Researcher: The target is the cell wall hydrolase from Rhodospirillales, and the binder is a nanobody, numbered sequentially along the chain shown.
Target sequence: MKHTAADADTLARTVFGEARGEKREGQTAVAWVIRNRVEMDLGNDGKPDWWGEGIQGVCKKPGQFSCWLKSDRNARIIQAVTIDHPVFRQCLLVADDVLRNAVADPTIGATHYHHHAIKPAWIKGATVTRRIGAHIFSRA
Starting nanobody: EVQLVESGGGLVQAGGSLRLSCAASGSIAGSPLMGWYRQAPGKQRVVVASIRSSGDTVYSNSVKGRFTISRDNAKNTVYLQMNSLKPEDTAVYYCWLIDPGMVLYWGQGTQVTVSS

This is the structural model for those sequences.
């Protein structure tokens, strides 16, 4: 998909905050959920969308990814991290691969995920598609 | 196991141009991502530009439209063409490369000084 350097950086930092403990496939899955949300908005009738506009909007919309909330301890971590961090380097490459169509969606069109140890209220209205690493991916 | 050597830095007047080169000791064709950082005096290193093996390029907002990154796999060299240089572009410019194993290699840097 069309994107800027800032989009790739924001996606990588979001993946780092959400999935830095996951293997590459789990990181790819989280990045693809974000992309699926962006493309769902683009494919609709052009109305203002609940996911946000583009990569920046989806990643930073309040309540979507807590790692961007000022009160969250991960907010400082994801903004300070650089390519000196080996896991962040992997998150950068994962973000680029997803944005450039270099890797297929492992989540089968998921727009949601949750840690397997949690049972979110929205799960009753969702179709589970895959488990990848510690996360369960769903279409809702 | 990969050595990177930058060249082409120097002193230039504002509005001028420089071309930086980064020669690698081995093949760059397998590298998924390469680029340039710069570090101004007293500041942290910041991204300037990156290029993938596909040839796709990404630029920081501060250099977009003025700088062009390119790669020549046959010569194992990455270039940074810098046009319309400004005093705020004064920095040490570092070439970097990530290999398929996710190992980061840095060059030793080349100084660029833009006088007003």
């Amino acid at each position: 998909m069309k994107h800027t350097a800032a989009d790739a950086d924001t996606l990588a930092r979001t993946v780092f905050g959400e999935a830095r403990g996951e293997k590459r496939e789990g990181q790819t899955a989280v990045a693809w959920v974000i992309r699926n949300r962006v493309e769902m908005d683009l494919g609709n009738d052009g109305k203002p969308d609940w996911w946000g506009e583009g990569i920046q909007g989806v990643c930073k919309k309040p309540g979507q990814f807590s790692c961007w909330l000022k009160s969250d301890r991960n907010a400082r971590i994801i903004q300070a991290v650089t390519i000196d961090h080996p896991v962040f380097r992997q998150c950068l490459l994962v973000a680029d691969d997803v944005l450039r169509n270099a890797v297929a969606d492992p989540t089968i069109g998921a727009t949601h995920y949750h840690h397997h140890a949690i049972k979110p209220a929205w799960i009753k209205g969702a179709t589970v598609t895959r488990r990848i690493g510690a996360h369960i991916f769903s279409r809702a | 196991e990969v050595q990177l050597v930058e060249s082409g830095g120097g002193l230039v007047q504002a509005g001028g141009s420089l071309r930086l080169s980064c020669a690698a000791s081995g093949s760059i064709a397998g590298s998924p991502l390469m680029g340039w950082y710069r570090q101004a005096p007293g500041k942290q290193r910041v991204v300037v530009a990156s290029i993938r093996s596909s040839g796709d390029t990404v630029y920081s907002n501060s250099v977009k439209g003025r700088f062009t990154i390119s790669r020549d796999n046959a010569k194992n060299t990455v270039y940074l063409q810098m046009n319309s240089l400004k005093p705020e572009d004064t920095a040490v410019y570092y070439c970097w490369l990530i290999d398929p194993g996710m190992v980061l290699y840095w060059g030793q840097g080349t100084q660029v000084t833009v006088s007003s």
All structures here are modelled, not measured, and every effect described rests on how a structure prediction model scores the interface. Step 1 puts methionine in place of Arg52 and alanine in place of Val58, both in CDR2, and phenylalanine in place of Met102 in CDR3. What do the predictions say?

Modeller: Together, these mutations are computed to be unfavorable. The model can't place the binder confidently with or without them, so there are no reliable contacts to explain the result. Arg52 loses its positive charge and Val58 shrinks, and either change might matter. The starting design stays the baseline.

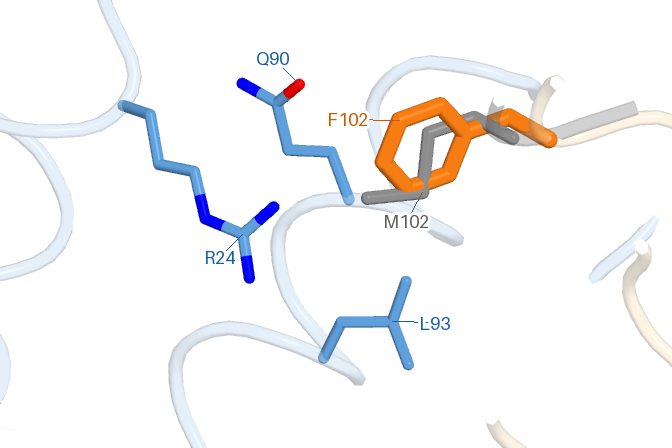
Phenylalanine in place of Met102, with the old side chain gray, the new one orange and the target's Arg24, Gln90 and Leu93 blue. Each close-up shows one of several predicted models, with close polar atoms joined by dashes; the discussion ignores those that don't recur across predictions.

Researcher: Step 2 starts again from that baseline: threonine in place of Leu33 in CDR1, asparagine in place of Thr57 in CDR2, and serine in place of Ile98 in CDR3. What happens?

Modeller: The trio is predicted to bind more weakly. Two greasy side chains become small polar ones, which may cost the binder greasy surface. That is only an inference, since the binder's placement is still uncertain. The baseline is unchanged.

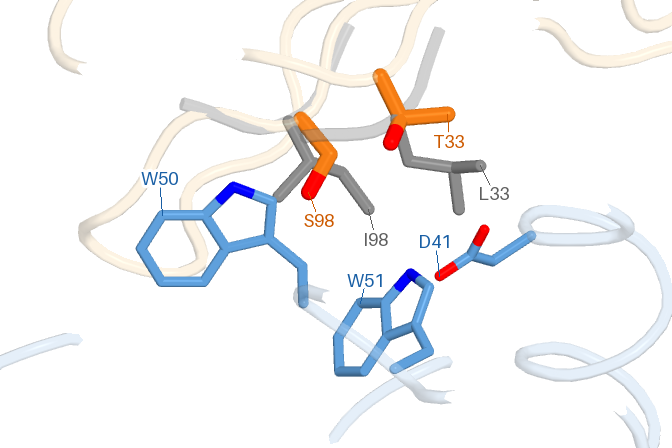
Serine in place of Ile98 and threonine in place of Leu33, with the old binder laid onto the new pose near the target's Asp41, Trp50 and Trp51.

Researcher: Step 3 combines glutamine in place of Asp56, tyrosine in place of Val58 and tyrosine in place of Ile98. Does the added aromatic surface help?

Modeller: No, the combination is predicted to destabilize the complex. Glutamine also gives up the negative charge of Asp56, which could contribute, but without a trustworthy placement the three effects can't be separated. The baseline stays.

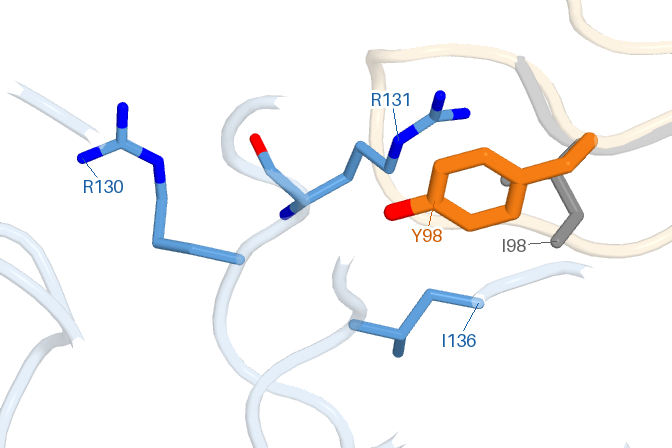
Tyrosine in place of Ile98, with the old binder laid onto the new pose near the target's Arg130, Arg131 and Ile136.

Researcher: In step 4, glutamine replaces Arg52, isoleucine replaces Asp56, and phenylalanine replaces Leu104 in CDR3. How does that compare?

Modeller: It is computed to be unfavorable. Two CDR2 charges of opposite sign disappear at once, a plausible reason for the loss, though no dependable contacts confirm it. The starting design is still the baseline.

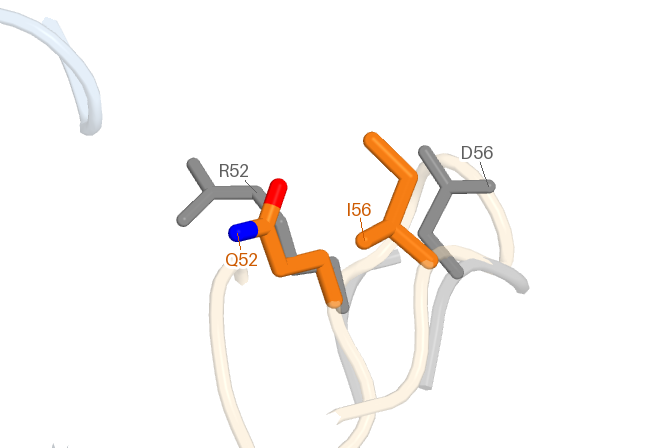
Glutamine in place of Arg52 and isoleucine in place of Asp56, with the old binder laid onto the new pose and no target residue close enough to draw.

Researcher: Step 5 adds charge instead: arginine in place of Leu33 and arginine in place of Tyr59 in CDR2, along with asparagine in place of Thr57. What is the effect?

Modeller: Weaker binding is predicted. Arginine at position 33 swaps a greasy side chain for a charged one, which may suit its surroundings poorly. The placement is too uncertain to say which mutation is responsible, and the baseline holds.

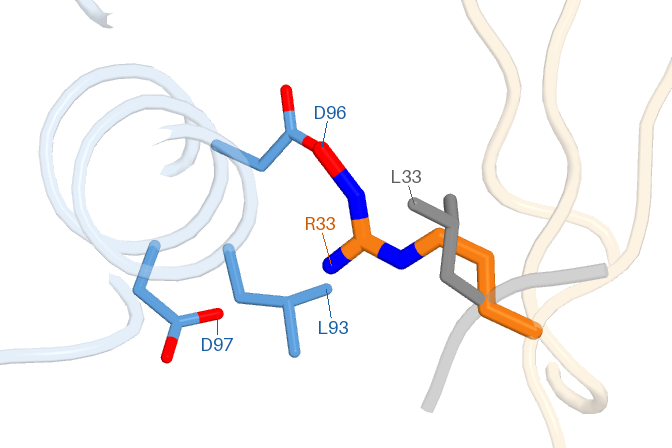
Arginine in place of Leu33, beside the target's Leu93, Asp96 and Asp97.

Researcher: Step 6 tries isoleucine in place of Pro32 and tyrosine in place of Leu33, neighbors in CDR1, with phenylalanine in place of Tyr59. Any change?

Modeller: Almost none; the set is computed to be roughly neutral. All three new side chains are largely greasy or aromatic, so the character of these positions changes modestly. Opposing effects could also be canceling out. The baseline is not replaced.

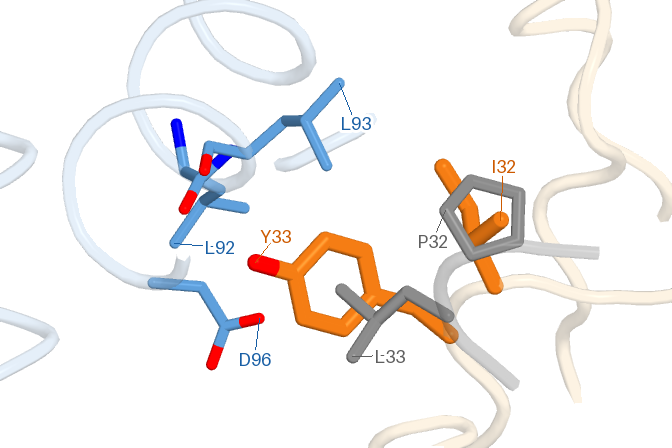
Tyrosine in place of Leu33 and isoleucine in place of Pro32, near the target's Leu92, Leu93 and Asp96.

Researcher: Step 7 is a single mutation, threonine in place of Ser54 in CDR2. What does it do?

Modeller: Predicted binding stays about the same. Threonine keeps serine's hydroxyl and adds only a methyl group, so a small effect is unsurprising. The baseline remains the starting design.

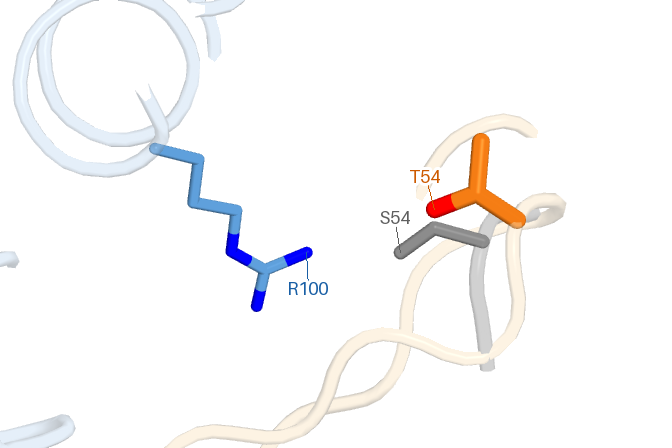
Threonine in place of Ser54, near the target's Arg100.

Researcher: Step 8 brings valine in place of Leu33, lysine in place of Arg52 and asparagine in place of Ile98. Is it an improvement?

Modeller: It is predicted to destabilize the complex. Lysine keeps the positive charge at position 52, so loss of charge there can't be the reason. The shorter valine or the polar asparagine may be, but no firm contacts settle it. The baseline stands.

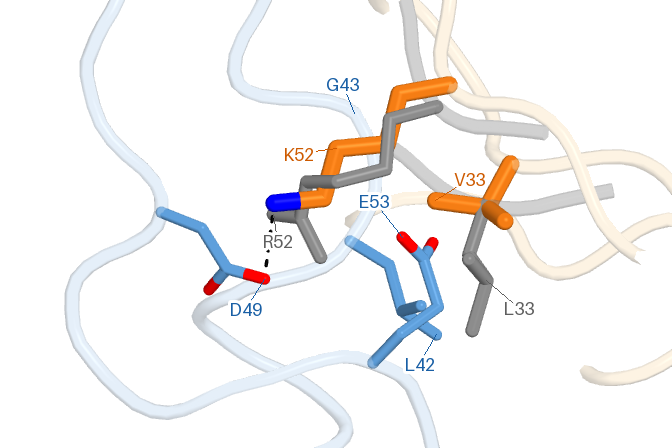
Lysine in place of Arg52 and valine in place of Leu33, with the old binder laid onto the new pose near the target's Leu42, Gly43, Asp49 and Glu53.

Researcher: Step 9 changes one residue, with methionine in place of Leu33. What follows?

Modeller: This one is computed to be favorable, and it becomes the new baseline. The binder now has a placement clear enough to read, with Met33 resting against the target's Leu93 and Asp96. Methionine's long, greasy side chain plausibly suits Leu93, though Leu33 had no reliable contacts to compare.

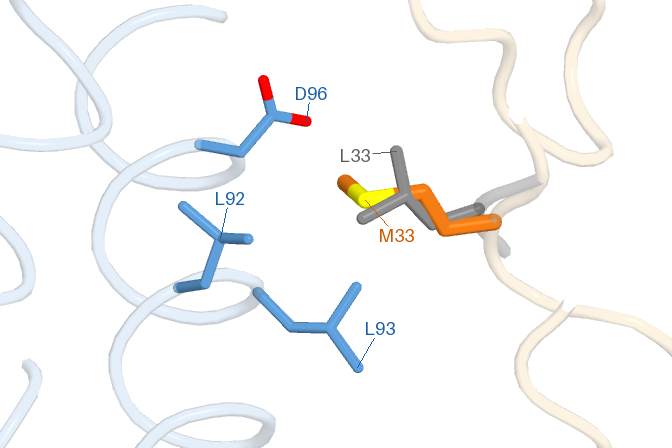
Methionine in place of Leu33, near the target's Leu92, Leu93 and Asp96.

Researcher: Step 10 builds on the Met33 baseline: leucine in place of Pro32, lysine in place of Met33 and tyrosine in place of Met102. What do these three do together?

Modeller: They are predicted to bind much more weakly, and the clear placement is lost. In the baseline, Pro32 and Met33 both touch the target's Leu93. Met102 lies against Arg89, Gln90 and Leu93, and its backbone hydrogen-bonds to Arg89. Lysine's charge may fit poorly beside Leu93, but the trial doesn't isolate it. Met33 stays in the baseline.

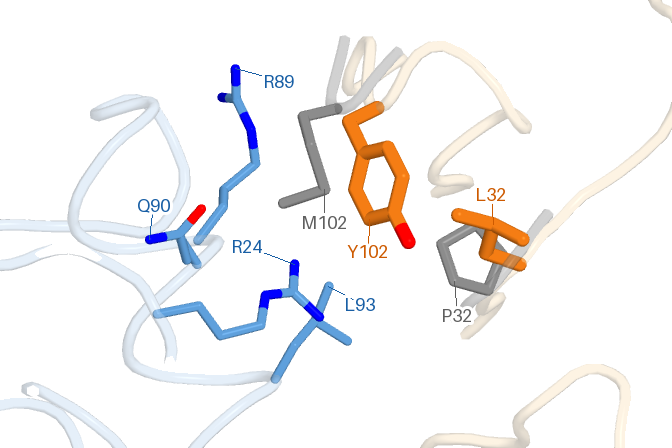
Tyrosine in place of Met102 and leucine in place of Pro32, laid onto the earlier design's pose near the target's Arg24, Arg89, Gln90 and Leu93.

Researcher: Step 11 is isoleucine in place of Val58, on its own. Does the larger side chain gain anything?

Modeller: Not noticeably; it is computed to be about neutral. Val58 sits against the target's Ala5, and so does isoleucine. The two are similar in size and greasiness, which probably explains the small effect. The baseline keeps Val58.

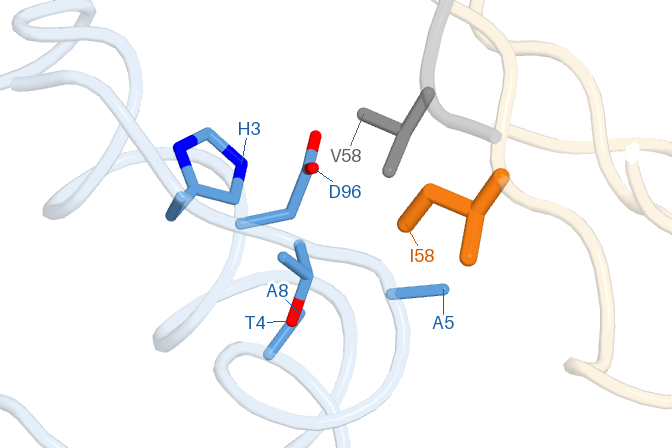
Isoleucine in place of Val58, near the target's His3, Thr4, Ala5, Ala8 and Asp96.

Researcher: Step 12 puts methionine in place of Ile98. What is the result?

Modeller: Predicted binding hardly moves. Ile98 lies against the target's Arg89, while methionine reaches Ile83 and Leu93 as well. Those extra contacts bring no computed gain, a reminder that more touching is not automatically better. Ile98 stays.

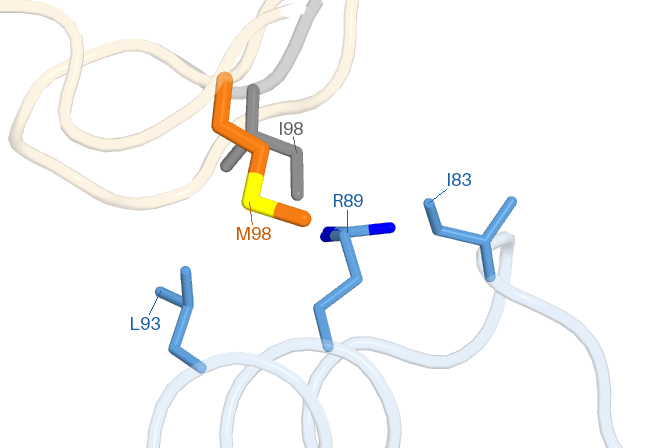
Methionine in place of Ile98, near the target's Ile83, Arg89 and Leu93.

Researcher: Step 13 reworks CDR3 with tyrosine in place of Trp96, tryptophan in place of Ile98 and valine in place of Met102. How does it fare?

Modeller: The complex is predicted to be strongly destabilized, with no clear placement left. Trp96 had covered the target's Ile83, Ile98 had touched Arg89, and Met102 had lain along Arg89, Gln90 and Leu93. Altering the size of three neighboring contacts may simply spoil the fit, but no single change can be blamed. The baseline holds.

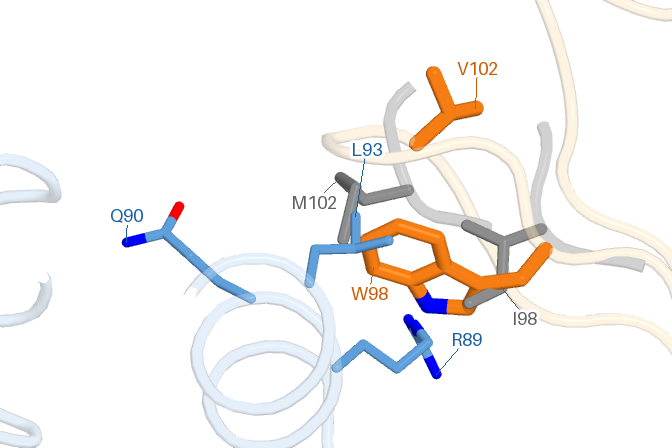
Tryptophan in place of Ile98 and valine in place of Met102, laid onto the earlier design's pose near the target's Arg89, Gln90 and Leu93.

Researcher: Step 14 isolates position 98, with glutamine in place of Ile98. What then?

Modeller: It is computed to be highly unfavorable, and the placement becomes unclear. Because this is a single mutation, the loss belongs to it. Glutamine's polar end is probably a poor substitute for the greasy surface isoleucine offers beside Arg89. The baseline is unchanged.

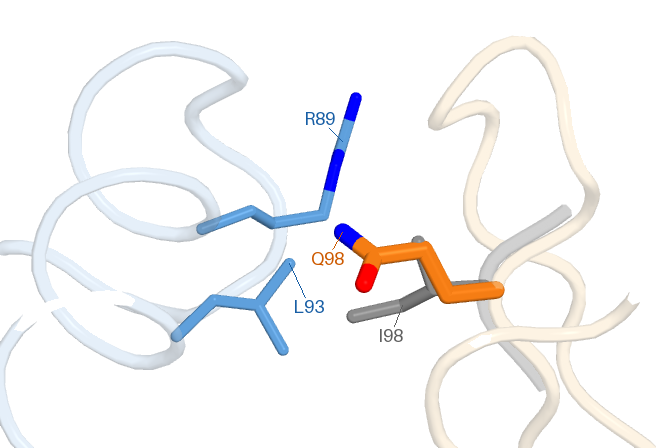
Glutamine in place of Ile98, laid onto the earlier design's pose near the target's Arg89 and Leu93.

Researcher: Step 15 has alanine in place of Pro32, lysine in place of Arg52 and isoleucine in place of Val58. What do the predictions show?

Modeller: Much weaker binding. Arg52 forms salt bridges with the target's Asp96 and Asp97 while lying against Arg100, a like charge. Pro32 touches Leu93. Isoleucine at position 58 was neutral alone, so suspicion falls on the other two, without proof. Lysine keeps the charge, so if position 52 matters here, arginine's larger head group may be what counts. The baseline stays.

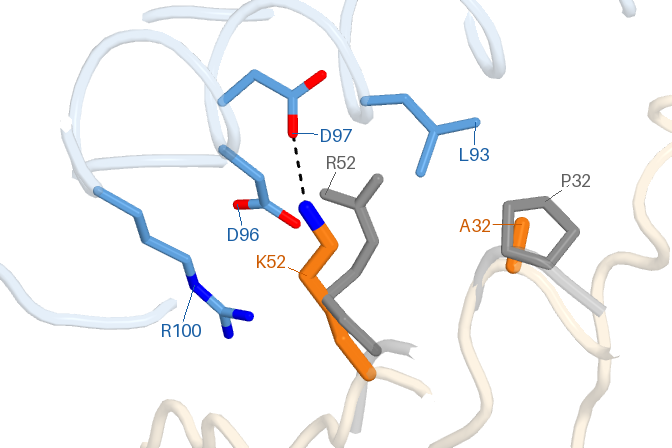
Lysine in place of Arg52 and alanine in place of Pro32, near the target's Leu93, Asp96, Asp97 and Arg100.

Researcher: Step 16 places aspartate at Ser54, tryptophan at Tyr59 and tyrosine at Leu104. Could aspartate attract Arg100?

Modeller: On paper, yes, yet the set is predicted to destabilize the complex severely. Ser54 had only grazed Arg100. Tyr59 pairs with Ala5, backbone to backbone, and Leu104 fills a spot by Ile83, Asp84 and Arg89. The bulkier aromatics may crowd these places, but the three effects can't be told apart. The baseline remains.

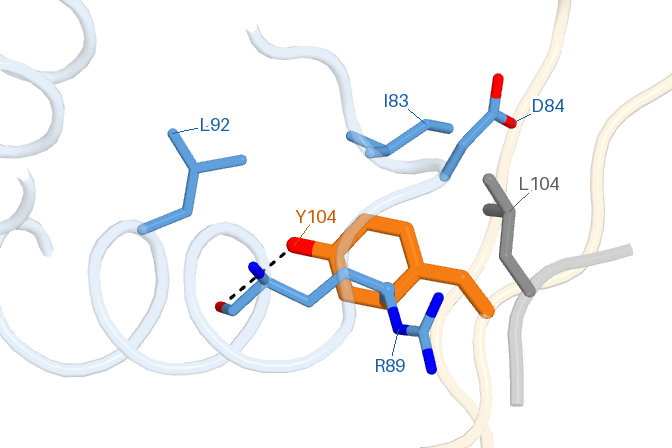
Tyrosine in place of Leu104, near the target's Ile83, Asp84, Arg89 and Leu92.

Researcher: Step 17 uses leucine in place of Pro32, aspartate in place of Gly55 in CDR2 and leucine in place of Met102. What happens?

Modeller: The trio is predicted to bind much more tightly and becomes the new baseline. Leu32 still touches Leu93, and the backbone at position 102 keeps its hydrogen bond to Arg89, although the side-chain packing Met102 had there is no longer seen. Asp55, like Gly55, has no steady contact with the target. These contacts don't explain so large a gain, and credit can't be divided among the three.

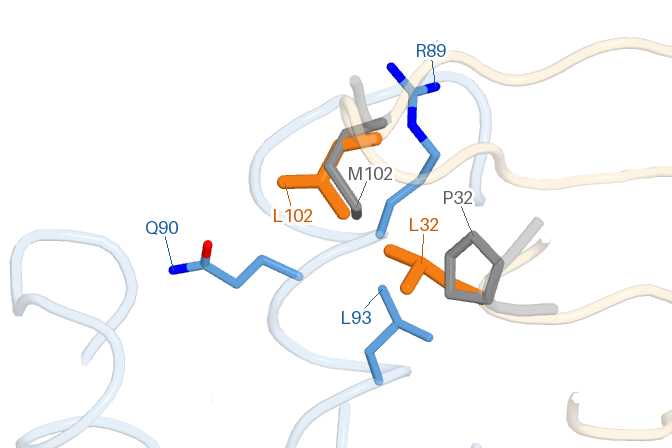
Leucine in place of Met102 and leucine in place of Pro32, near the target's Arg89, Gln90 and Leu93.

Researcher: Step 18 works from that baseline, with leucine in place of Ile98. Does such a close relative behave the same?

Modeller: No, it is computed to be strongly unfavorable. Leucine still touches Arg89 and adds Leu93, while Leu104 loses its contact with Asp84. That lost contact may contribute, but the contacts don't fully account for the drop. Ile98 stays.

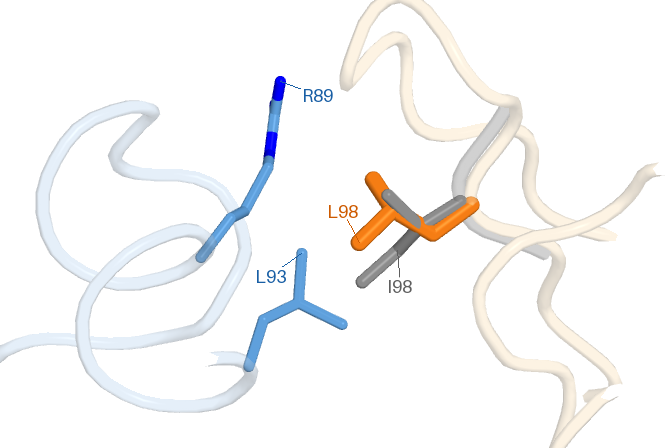
Leucine in place of Ile98, near the target's Arg89 and Leu93.

Researcher: Which design is best overall?

Modeller: The one from step 17, carrying Leu32, Met33, Asp55 and Leu102. It is predicted to bind much more tightly than the starting design, with moderate confidence in the modelled interface. Whether it really binds is unknown.
Final nanobody: EVQLVESGGGLVQAGGSLRLSCAASGSIAGSLMMGWYRQAPGKQRVVVASIRSSDDTVYSNSVKGRFTISRDNAKNTVYLQMNSLKPEDTAVYYCWLIDPGLVLYWGQGTQVTVSS

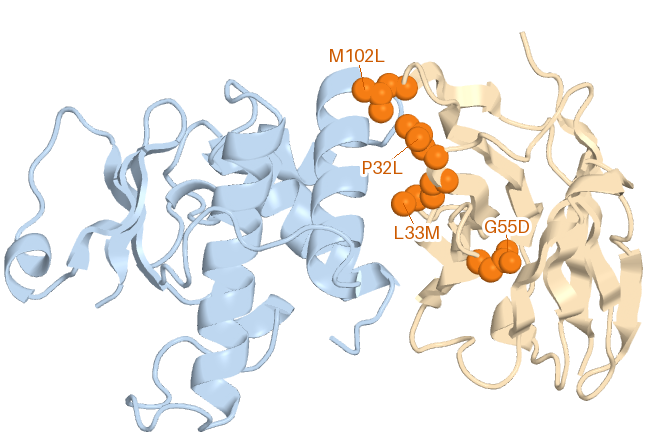
The whole final complex, with the target pale blue, the binder pale orange and the side chains that differ from the start shown as orange spheres.

Researcher: So what does this target want from a binder?

Modeller: The predictions favor greasy side chains over the target's Ile83, Leu93 and Ala5, framed by matched charges.

In CDR1, position 33 favors methionine against Leu93. Arginine, lysine, threonine and valine all appeared in losing sets, so charged, polar or short side chains look risky there. Leucine at position 32 also meets Leu93, but it appeared in both a strongly losing set and the best one, so its own value is unclear.

In CDR2, Arg52 faces Asp96 and Asp97, and every set that replaced it lost, even with lysine. Asp56 forms a salt bridge with Arg100, and both sets that removed its charge lost. Keeping both residues is the cautious choice. Position 58 wants a modest greasy side chain by Ala5; valine and isoleucine score alike. Ser54 hydrogen-bonds to Arg100 in the final model, and threonine is tolerated there.

In CDR3, position 98 is the most clearly tested. Isoleucine suits it, methionine was neutral on an earlier baseline, and glutamine and leucine each cost a great deal alone. Trp96 over Ile83 and Leu104 by Ile83, Asp84 and Arg89 are best left in place, though their replacements were tested only in groups. At position 102, the backbone bond to Arg89 persists with leucine, while phenylalanine, tyrosine and valine appeared only in losing sets.

The framework helps too: Arg45 pairs with Asp84, and Trp106 touches Ile83 and hydrogen-bonds to Asp84. Asp55 belongs to the best set, but its contribution remains unexplained.